The residue to look at first here is an arginine on the target, sitting in a loop at the edge of the binding site, because the starting binder meets it with two separate aspartates. The target is the ribonuclease P protein component from Alphaproteobacteria, the protein partner of the RNA enzyme that trims the 5′ ends of precursor tRNAs. The binder is a nanobody, and everything below happens in its third loop, CDR3. Every structure and every binding change here comes out of a computer model judging predicted interfaces; nothing has been measured.

Target sequence: MPQRADFLRLQASGRKQVTPGFILQVAARPSDIPAGRQPRVGFTVTKKIGNAVIRNRVRRRLRSLAREILVPSARIDLDYVLIGRHDAVRRDYASMADDLRRALHRLKVQEPAGAT

Starting binder, the first reference: EVQLLESGGGLVQAGDSLRLSCAASGRTSSIEAMGWFRQAPGKEREFVAAIILSGGTTYYADSVKGRFTISRDNAKNTVYLQMNSLKPEDTAIYYCAAALSDDLDEDDIDLVMNYWGQGTQVTVSS

The two are predicted to dock like this:
């Protein structure tokens, strides 16, 4: 999991996409990270979203999205963060999945087809 | 690669008015919202006002409603903050910000912003 300093660096990046359920942030990995390591994916759910039960639900939904859609095509030279938003509590999962696919495409942050 | 150029800050007395400007340059066609934030010494940066460039919908922090007005120049990617009835509590560094999304939410509006200016000091003396 990225450290707090990595989240602040990602927050300052202009490489983000806003969706109803989450914000996707992306930044280049620090240059000293060895080649061949797996992509880093982090999750942030603030206390403003709700109580602990609600935050855990959002966290679980974001992890599921990342496992299904992000990790399989994520680039090893990038750091990714999903920031939960209010709609992540109840937004249809398929819609959130489509949001994530579009966000990744718009930022051009996926491995090219056939690169796996 | 958007640059934000702020102007209009300064020292004024309580009750005075001041107008801040922020001009966006670079790849500005993607900008969907612009806004103002401020940070007083020893405090967290807080939202002040924002405008969605298409349609002109505006948002204000409760602390400035009725006193501050955000507006845009129809011909340019420039926004203004008209600050009337200034109070010593308004003393802060004011930052312009621009977003590539119009999906603004009061809980995370700072996180929606993609680009930030360097800030301009506004000082209101009693």
């Amino acid at each position: 999991m990225p450290q707090r300093a990595d989240f602040l660096r990602l927050q300052a990046s202009g490489r983000k996409q806003v969706t109803p359920g989450f914000i996707l942030q992306v930044a280049a990995r620090p240059s000293d990270i060895p080649a061949g390591r797996q992509p880093r994916v982090g999750f942030t759910v603030t206390k403003k979203i709700g109580n602990a039960v609600i935050r855990n639900r959002v966290r679980r939904r974001l992890r599921s999205l990342a496992r299904e859609i992000l990790v399989p095509s994520a680039r090893i030279d990038l750091d990714y963060v999903l920031i939960g938003r209010h709609d992540a509590v109840r937004r249809d999962y398929a819609s959130m999945a489509d949001d994530l696919r579009r966000a990744l495409h718009r930022l051009k942050v996926q491995e090219p087809a056939g690169a796996t | 690669e958007v640059q934000l150029l702020e102007s209009g800050g300064g020292l004024v007395q309580a009750g005075d008015s001041l107008r801040l400007s922020c001009a966006a340059s670079g790849r500005t066609s993607s900008i969907e919202a612009m806004g103002w934030f401020r940070q007083a010494p020893g405090k967290e940066r807080e939202f002040v006002a924002a405008i969605i460039l298409s349609g002109g919908t505006t948002y204000y922090a409760d602390s400035v409603k009725g006193r501050f007005t955000i507006s845009r120049d129809n011909a340019k990617n420039t926004v203004y903050l008209q600050m009337n009835s200034l109070k010593p509590e308004d003393t802060a560094i004011y930052y312009c910000a621009a977003a590539l999304s119009d999906d603004l939410d009061e809980d995370d509006i700072d996180l929606v912003m993609n680009y930030w200016g360097q800030g301009t000091q506004v000082t209101v003396s009693s």

Numbering simply counts along each chain as shown, not by an antibody scheme. That arginine is the target's Arg85. In the starting model, the binder's Asp103 and Asp108 both form salt bridges with it, and Asp103 adds a backbone hydrogen bond. Around it, the target offers a mixed surface: Lys16, Lys48 and His86 are polar or basic, while Val18, Pro20 and Ile83 are greasy. The binder's Ser101 and Val112 rest against Val18, Asp107 lies against Lys48, Asn114 lies against Lys16, and Leu111 and Met113 each give Lys16 a backbone hydrogen bond.

The first candidate is p.Asp103Leu, and this variant is predicted to bind more strongly than the reference. Asp103 sits in the first half of CDR3, facing Arg85. Leu103 gives up the salt bridge but keeps the backbone hydrogen bond to Arg85, and its side chain now lies against the target's Val18, Thr19 and Pro20. Elsewhere in the loop, Leu111 picks up contact with Ile83. A likely reason is that a greasy side chain suits this patch better than a charged one, while Asp108 still covers the charge on Arg85. This swap is carried forward as the new reference.

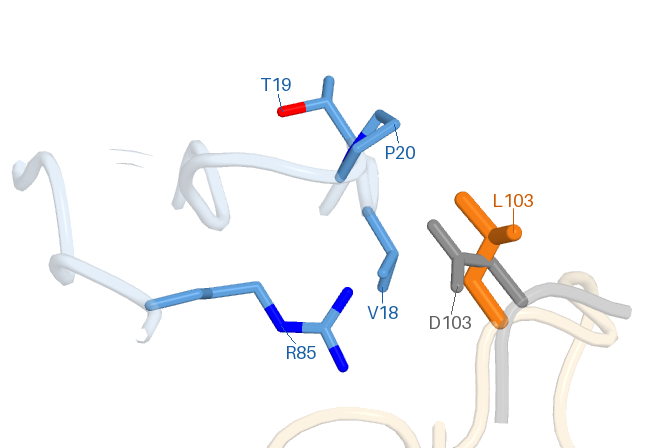
Close-up of p.Asp103Leu with the target's Val18, Thr19, Pro20 and Arg85; the old side chain is gray, the new one orange and the target's residues blue. In every panel, a dashed line is a polar contact in that particular model; the discussion ignores those that don't recur across predictions.

Next, the same position again: p.Leu103Phe is worth a look, because it is predicted to impair binding to the target badly. Leu103 had been nestled against Val18, Thr19 and Pro20, with its backbone holding Arg85. With Phe103, the model no longer settles on a placement it trusts, so there are no new contacts to read. Phe is greasy too, so greasiness alone is not enough here; its bulkier, flat ring may simply not fit where Leu does. The reference stays as it was.

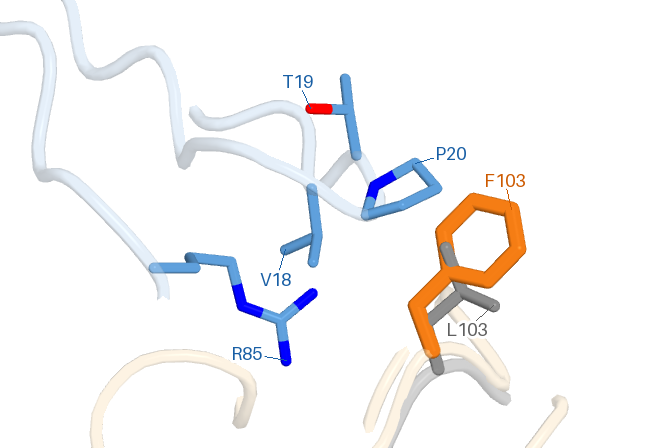
Close-up of p.Leu103Phe with the target's Val18, Thr19, Pro20 and Arg85.

One residue along, our model suggests that p.Leu104Phe hinders recognition of the target, by a plain margin rather than a huge one. Leu104 only grazes Arg85, and Phe104 does the same. The neighbouring part of the loop even gains something, a backbone hydrogen bond from the binder's Asp107 to the target's Lys48. On contacts alone this should not look worse, so they don't explain the result. The reference keeps Leu104.

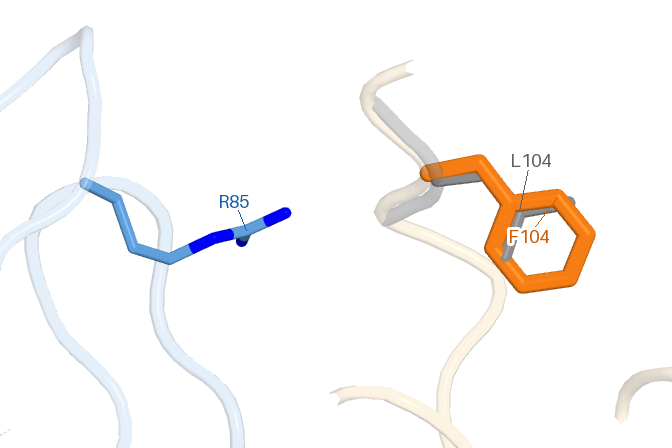
Close-up of p.Leu104Phe with the target's Arg85.

Now the binder is changed by p.Asp107Arg, and what follows for binding is a predicted enhancement, again a plain one. Position 107 is in the middle of CDR3, over the target's Lys48. Asp107 lay against that lysine without forming a salt bridge. Arg107 still lies against Lys48, and also reaches His86, with both packing and a hydrogen bond. Putting a basic residue beside a lysine looks odd on charge grounds, but the longer side chain probably pays for itself by engaging His86. This becomes the reference.

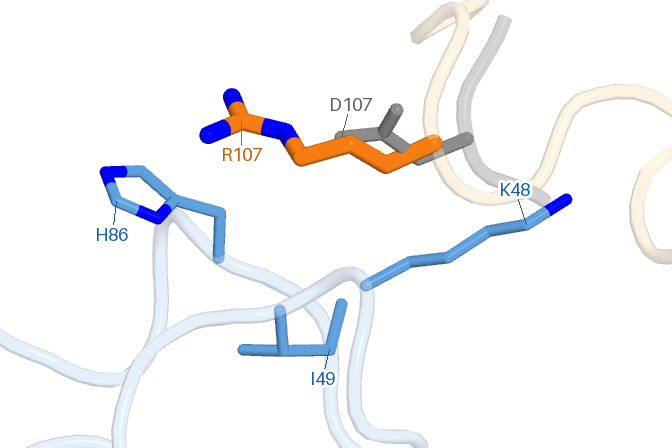
Close-up of p.Asp107Arg with the target's Lys48, Ile49 and His86.

Following p.Leu111Tyr, this binder is predicted to bind the target more tightly than the reference. Position 111 is in the later half of CDR3, and the one steady contact of Leu111 in the current reference is its backbone hydrogen bond to Lys16. Tyr111 keeps that bond and sets its side chain firmly against the target's Thr46 and Ile83. The binder's Asp108 also comes to rest against Arg85, on top of its salt bridge. The large aromatic ring likely covers more of this mostly uncharged patch than Leu could. The swap is kept, and the reference now carries Leu103, Arg107 and Tyr111.

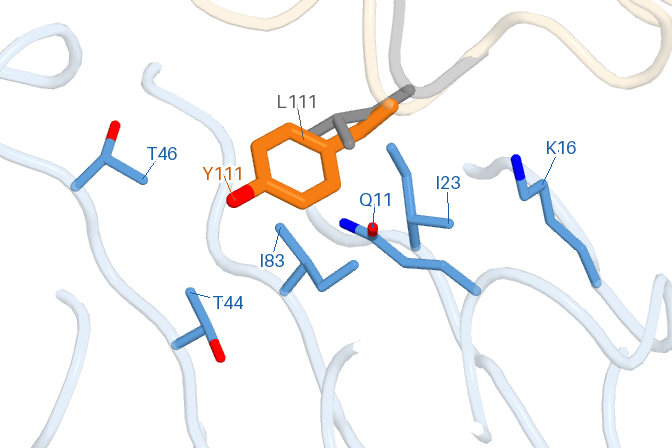
Close-up of p.Leu111Tyr with the target's Gln11, Lys16, Ile23, Thr44, Thr46 and Ile83.

Towards the end of the loop, engagement of the target by the p.Asn114Phe variant wanes sharply, as modelled. Asn114 makes only light contact with Lys16, so there seems little to lose. Yet with Phe114 the model can't place the binder with any confidence. One inference is that a big aromatic side chain is hard to accommodate here, where a small polar one sits comfortably. Asn114 stays in the reference.

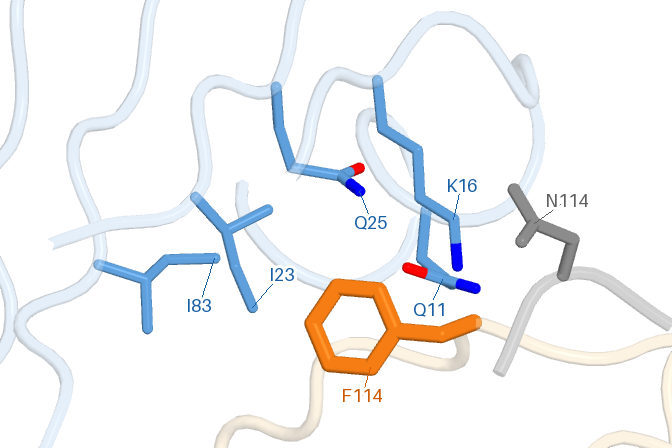
Close-up of p.Asn114Phe with the target's Gln11, Lys16, Ile23, Gln25 and Ile83.

Back to the middle of the loop: the p.Arg107Gly variant is predicted to bind far less strongly. Arg107 had been lying along Lys48 and His86 and hydrogen bonding to His86. Gly has no side chain to do any of that, and the predicted arrangement itself becomes unreliable. Losing the side chain, and perhaps gaining a floppier backbone, would fit such a large drop. The reference holds on to Arg107.

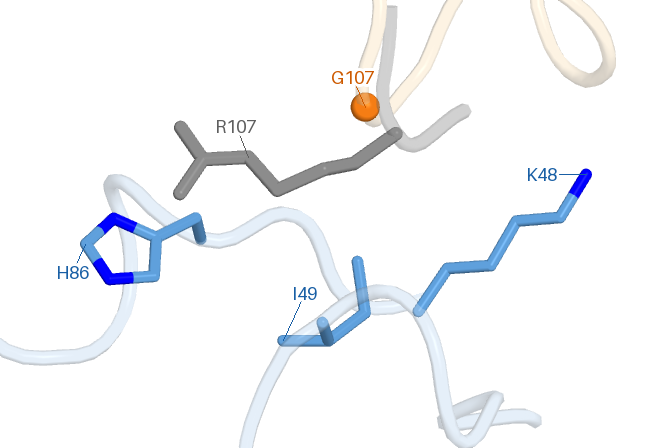
Close-up of p.Arg107Gly, with the variant laid onto the earlier design's pose, and the target's Lys48, Ile49 and His86.

p.Tyr111Asp is worth a look, because it impairs predicted binding to the target, plainly though not drastically, while making new salt bridges. Asp111 keeps the backbone hydrogen bond to Lys16 and pairs with Lys48, and the binder's Asp110 pairs with Lys48 as well. In exchange, the packing of Tyr111 on Thr46 and Ile83 goes, Arg107 loses its packing on Lys48, and Asp108 shifts its packing from Arg85 to Lys48. Probably, crowding acids around one lysine doesn't repay the lost aromatic packing. Tyr111 remains in the reference.

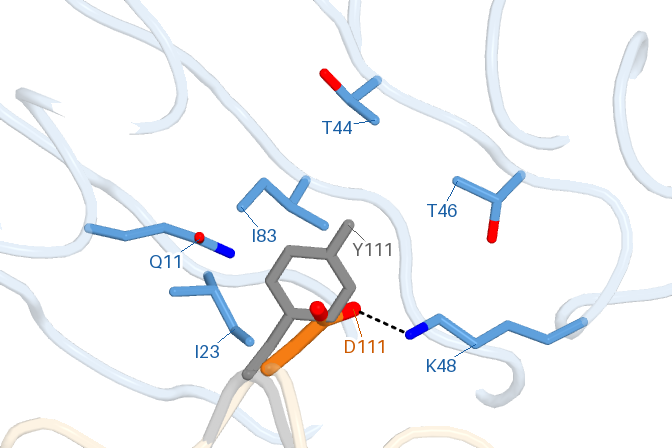
Close-up of p.Tyr111Asp with the target's Gln11, Ile23, Thr44, Thr46, Lys48 and Ile83.

Our model suggests that p.Leu104Gln strongly hinders recognition of the target. This is the residue that just brushes Arg85, and with Gln104 no dependable placement comes out. Swapping a greasy side chain for a polar one may unsettle the loop itself, but the slight contact with Arg85 can't show that. Leu104 stays.

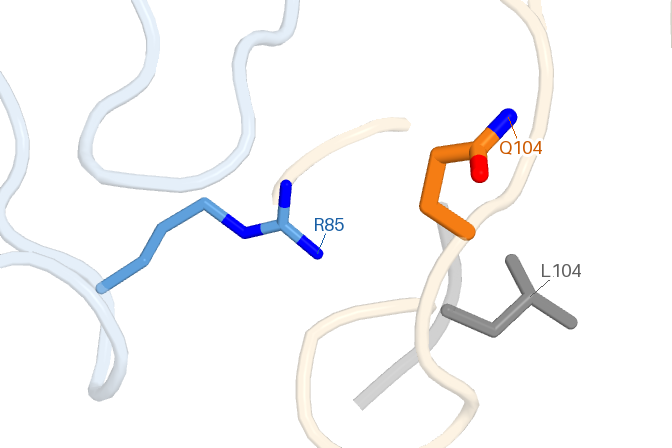
Close-up of p.Leu104Gln with the target's Arg85.

Near the start of CDR3, the binder is changed by p.Ser101Met, and what follows for binding is a severe impairment, by prediction. Ser101 is small and sits right against the target's Val18. Met would seem a natural partner for a valine, but the model loses its grip on how the complex fits together. The likeliest reading is size: the space beside Val18 may suit a short side chain and not a long one. The reference keeps Ser101.

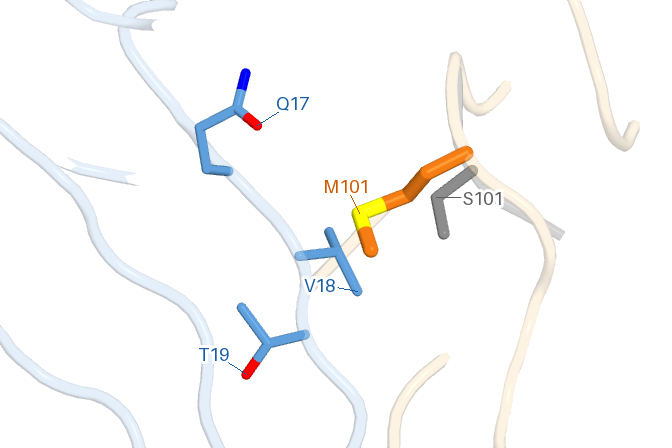
Close-up of p.Ser101Met, with the variant laid onto the earlier design's pose, and the target's Gln17, Val18 and Thr19.

Following p.Asp105Thr, this binder is predicted to bind the target much less tightly. Asp105 is near the middle of the loop and makes only faint contact with Arg85 and His86; Thr105 touches Arg85 just as faintly. The bigger changes are next door. Arg107 stops packing on Lys48 and instead hydrogen bonds to that lysine's backbone, and Asp108 no longer packs on Arg85. Thr is close to Asp in size but has no charge, so the lost negative charge may matter to how the loop is held. The swap is dropped.

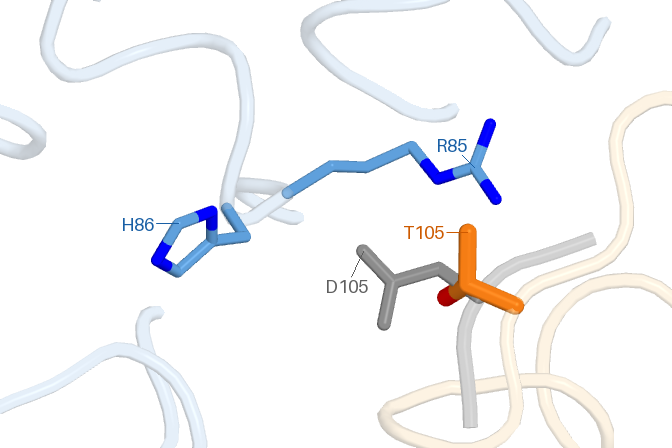
Close-up of p.Asp105Thr with the target's Arg85 and His86.

With the charge kept and the side chain lengthened, engagement of the target by the p.Asp105Glu variant also wanes heavily in the model. The binder moves to a different pose, and Glu105 has no lasting contact with the target. So negative charge by itself doesn't rescue this position; the extra length is probably enough to disturb it. Asp105 stays in the reference.

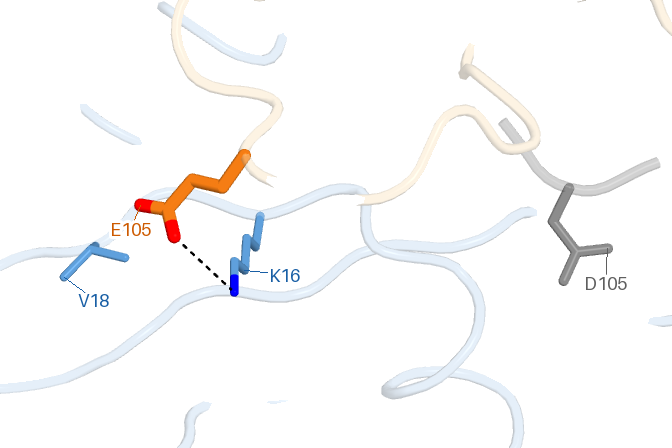
Close-up of p.Asp105Glu, with the old binder laid onto the new pose, and the target's Lys16 and Val18.

The p.Arg107Tyr variant is predicted to bind far less strongly, and it makes a useful comparison with Gly at the same position. Tyr107 still lies against both Lys48 and His86, just as Arg107 does. What disappears is the hydrogen bond to His86, along with the positive charge. It seems that covering these two residues isn't sufficient, and that the polar link to His86 may carry real weight. Arg107 is retained.

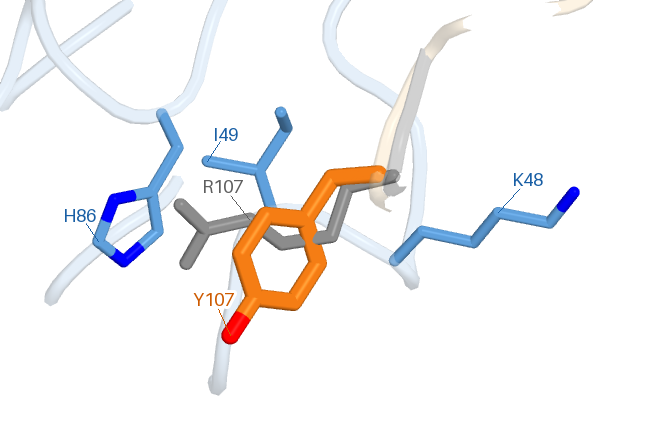
Close-up of p.Arg107Tyr with the target's Lys48, Ile49 and His86.

p.Met113Thr is worth a look, because it is predicted to impair binding to the target severely, even though Met113 contacts Lys16 through its backbone alone. Most residues could in principle offer that same bond, yet with Thr113 the model finds no arrangement it can stand behind. The smaller, more polar side chain may support the loop less well, though the contacts don't settle it. Met113 stays.

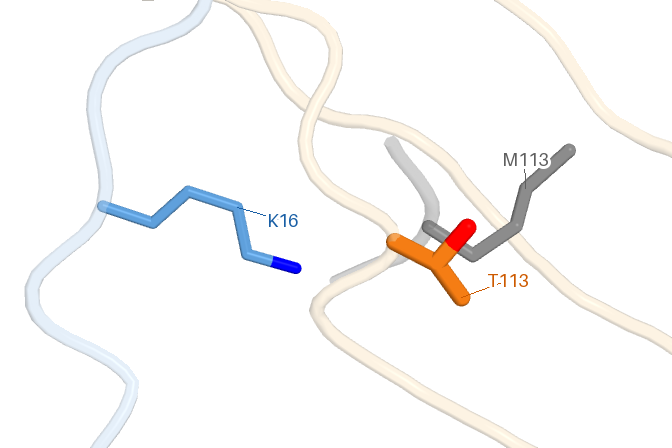
Close-up of p.Met113Thr, with the variant laid onto the earlier design's pose, and the target's Lys16.

Our model suggests that p.Asp105Tyr, too, greatly hinders recognition of the target. The faint touches of Asp105 on Arg85 and His86 give way to a complex the model can't position reliably. Tyr is both much larger than Asp and uncharged, so it departs on the two features that Glu and Thr each changed singly. The reference is unchanged.

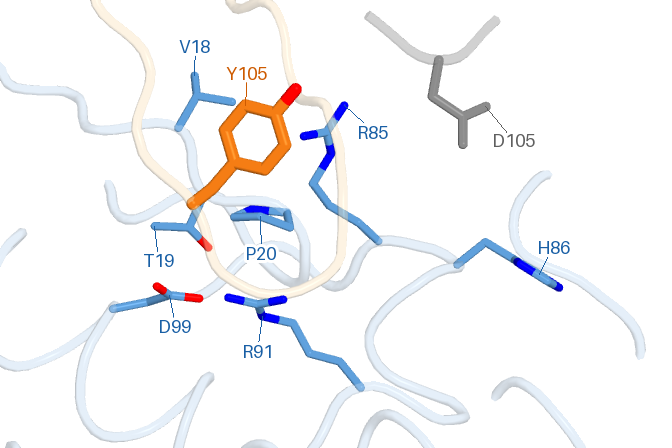
Close-up of p.Asp105Tyr, with the variant laid onto the earlier design's pose, and the target's Val18, Thr19, Pro20, Arg85, His86, Arg91 and Asp99.

The overall best is therefore the binder with p.Asp103Leu, p.Asp107Arg and p.Leu111Tyr together, predicted to bind far better than the starting design.

Final binder: EVQLLESGGGLVQAGDSLRLSCAASGRTSSIEAMGWFRQAPGKEREFVAAIILSGGTTYYADSVKGRFTISRDNAKNTVYLQMNSLKPEDTAIYYCAAALSDLLDERDIDYVMNYWGQGTQVTVSS

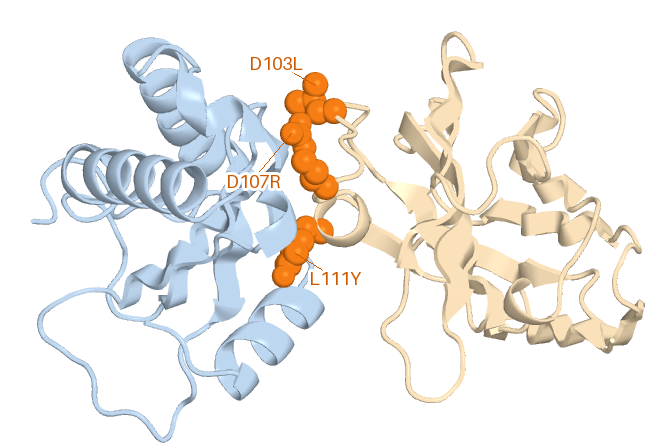
The whole final complex, with the target in pale blue, the binder in pale orange and the side chains that differ from the start as orange spheres.

So what does this target want from a binder? The predictions favor a mid-sized greasy side chain at 103, against Val18, Thr19 and Pro20: Leu does better than Asp, and Phe does much worse than Leu. At 107 they favor Arg, which both packs on Lys48 and His86 and hydrogen bonds to His86; Asp, Gly and Tyr all fall short of it. At 111 they favor a large aromatic, with Tyr ahead of both Leu and Asp over Thr46 and Ile83. Asp108 is worth keeping for its salt bridge with Arg85, though no swap tests it directly.

The quieter positions deserve equal respect. Ser101 appears to need to stay small beside Val18, and Asn114 doesn't take kindly to Phe. Asp105 tolerates neither a change of charge nor one of size among the swaps tried, despite hardly touching the target. Leu104 and Met113 also look best left alone, for reasons the contacts don't reveal. Avoid piling extra acids around Lys48 at the cost of packing, and don't assume that a residue with few contacts is free to change.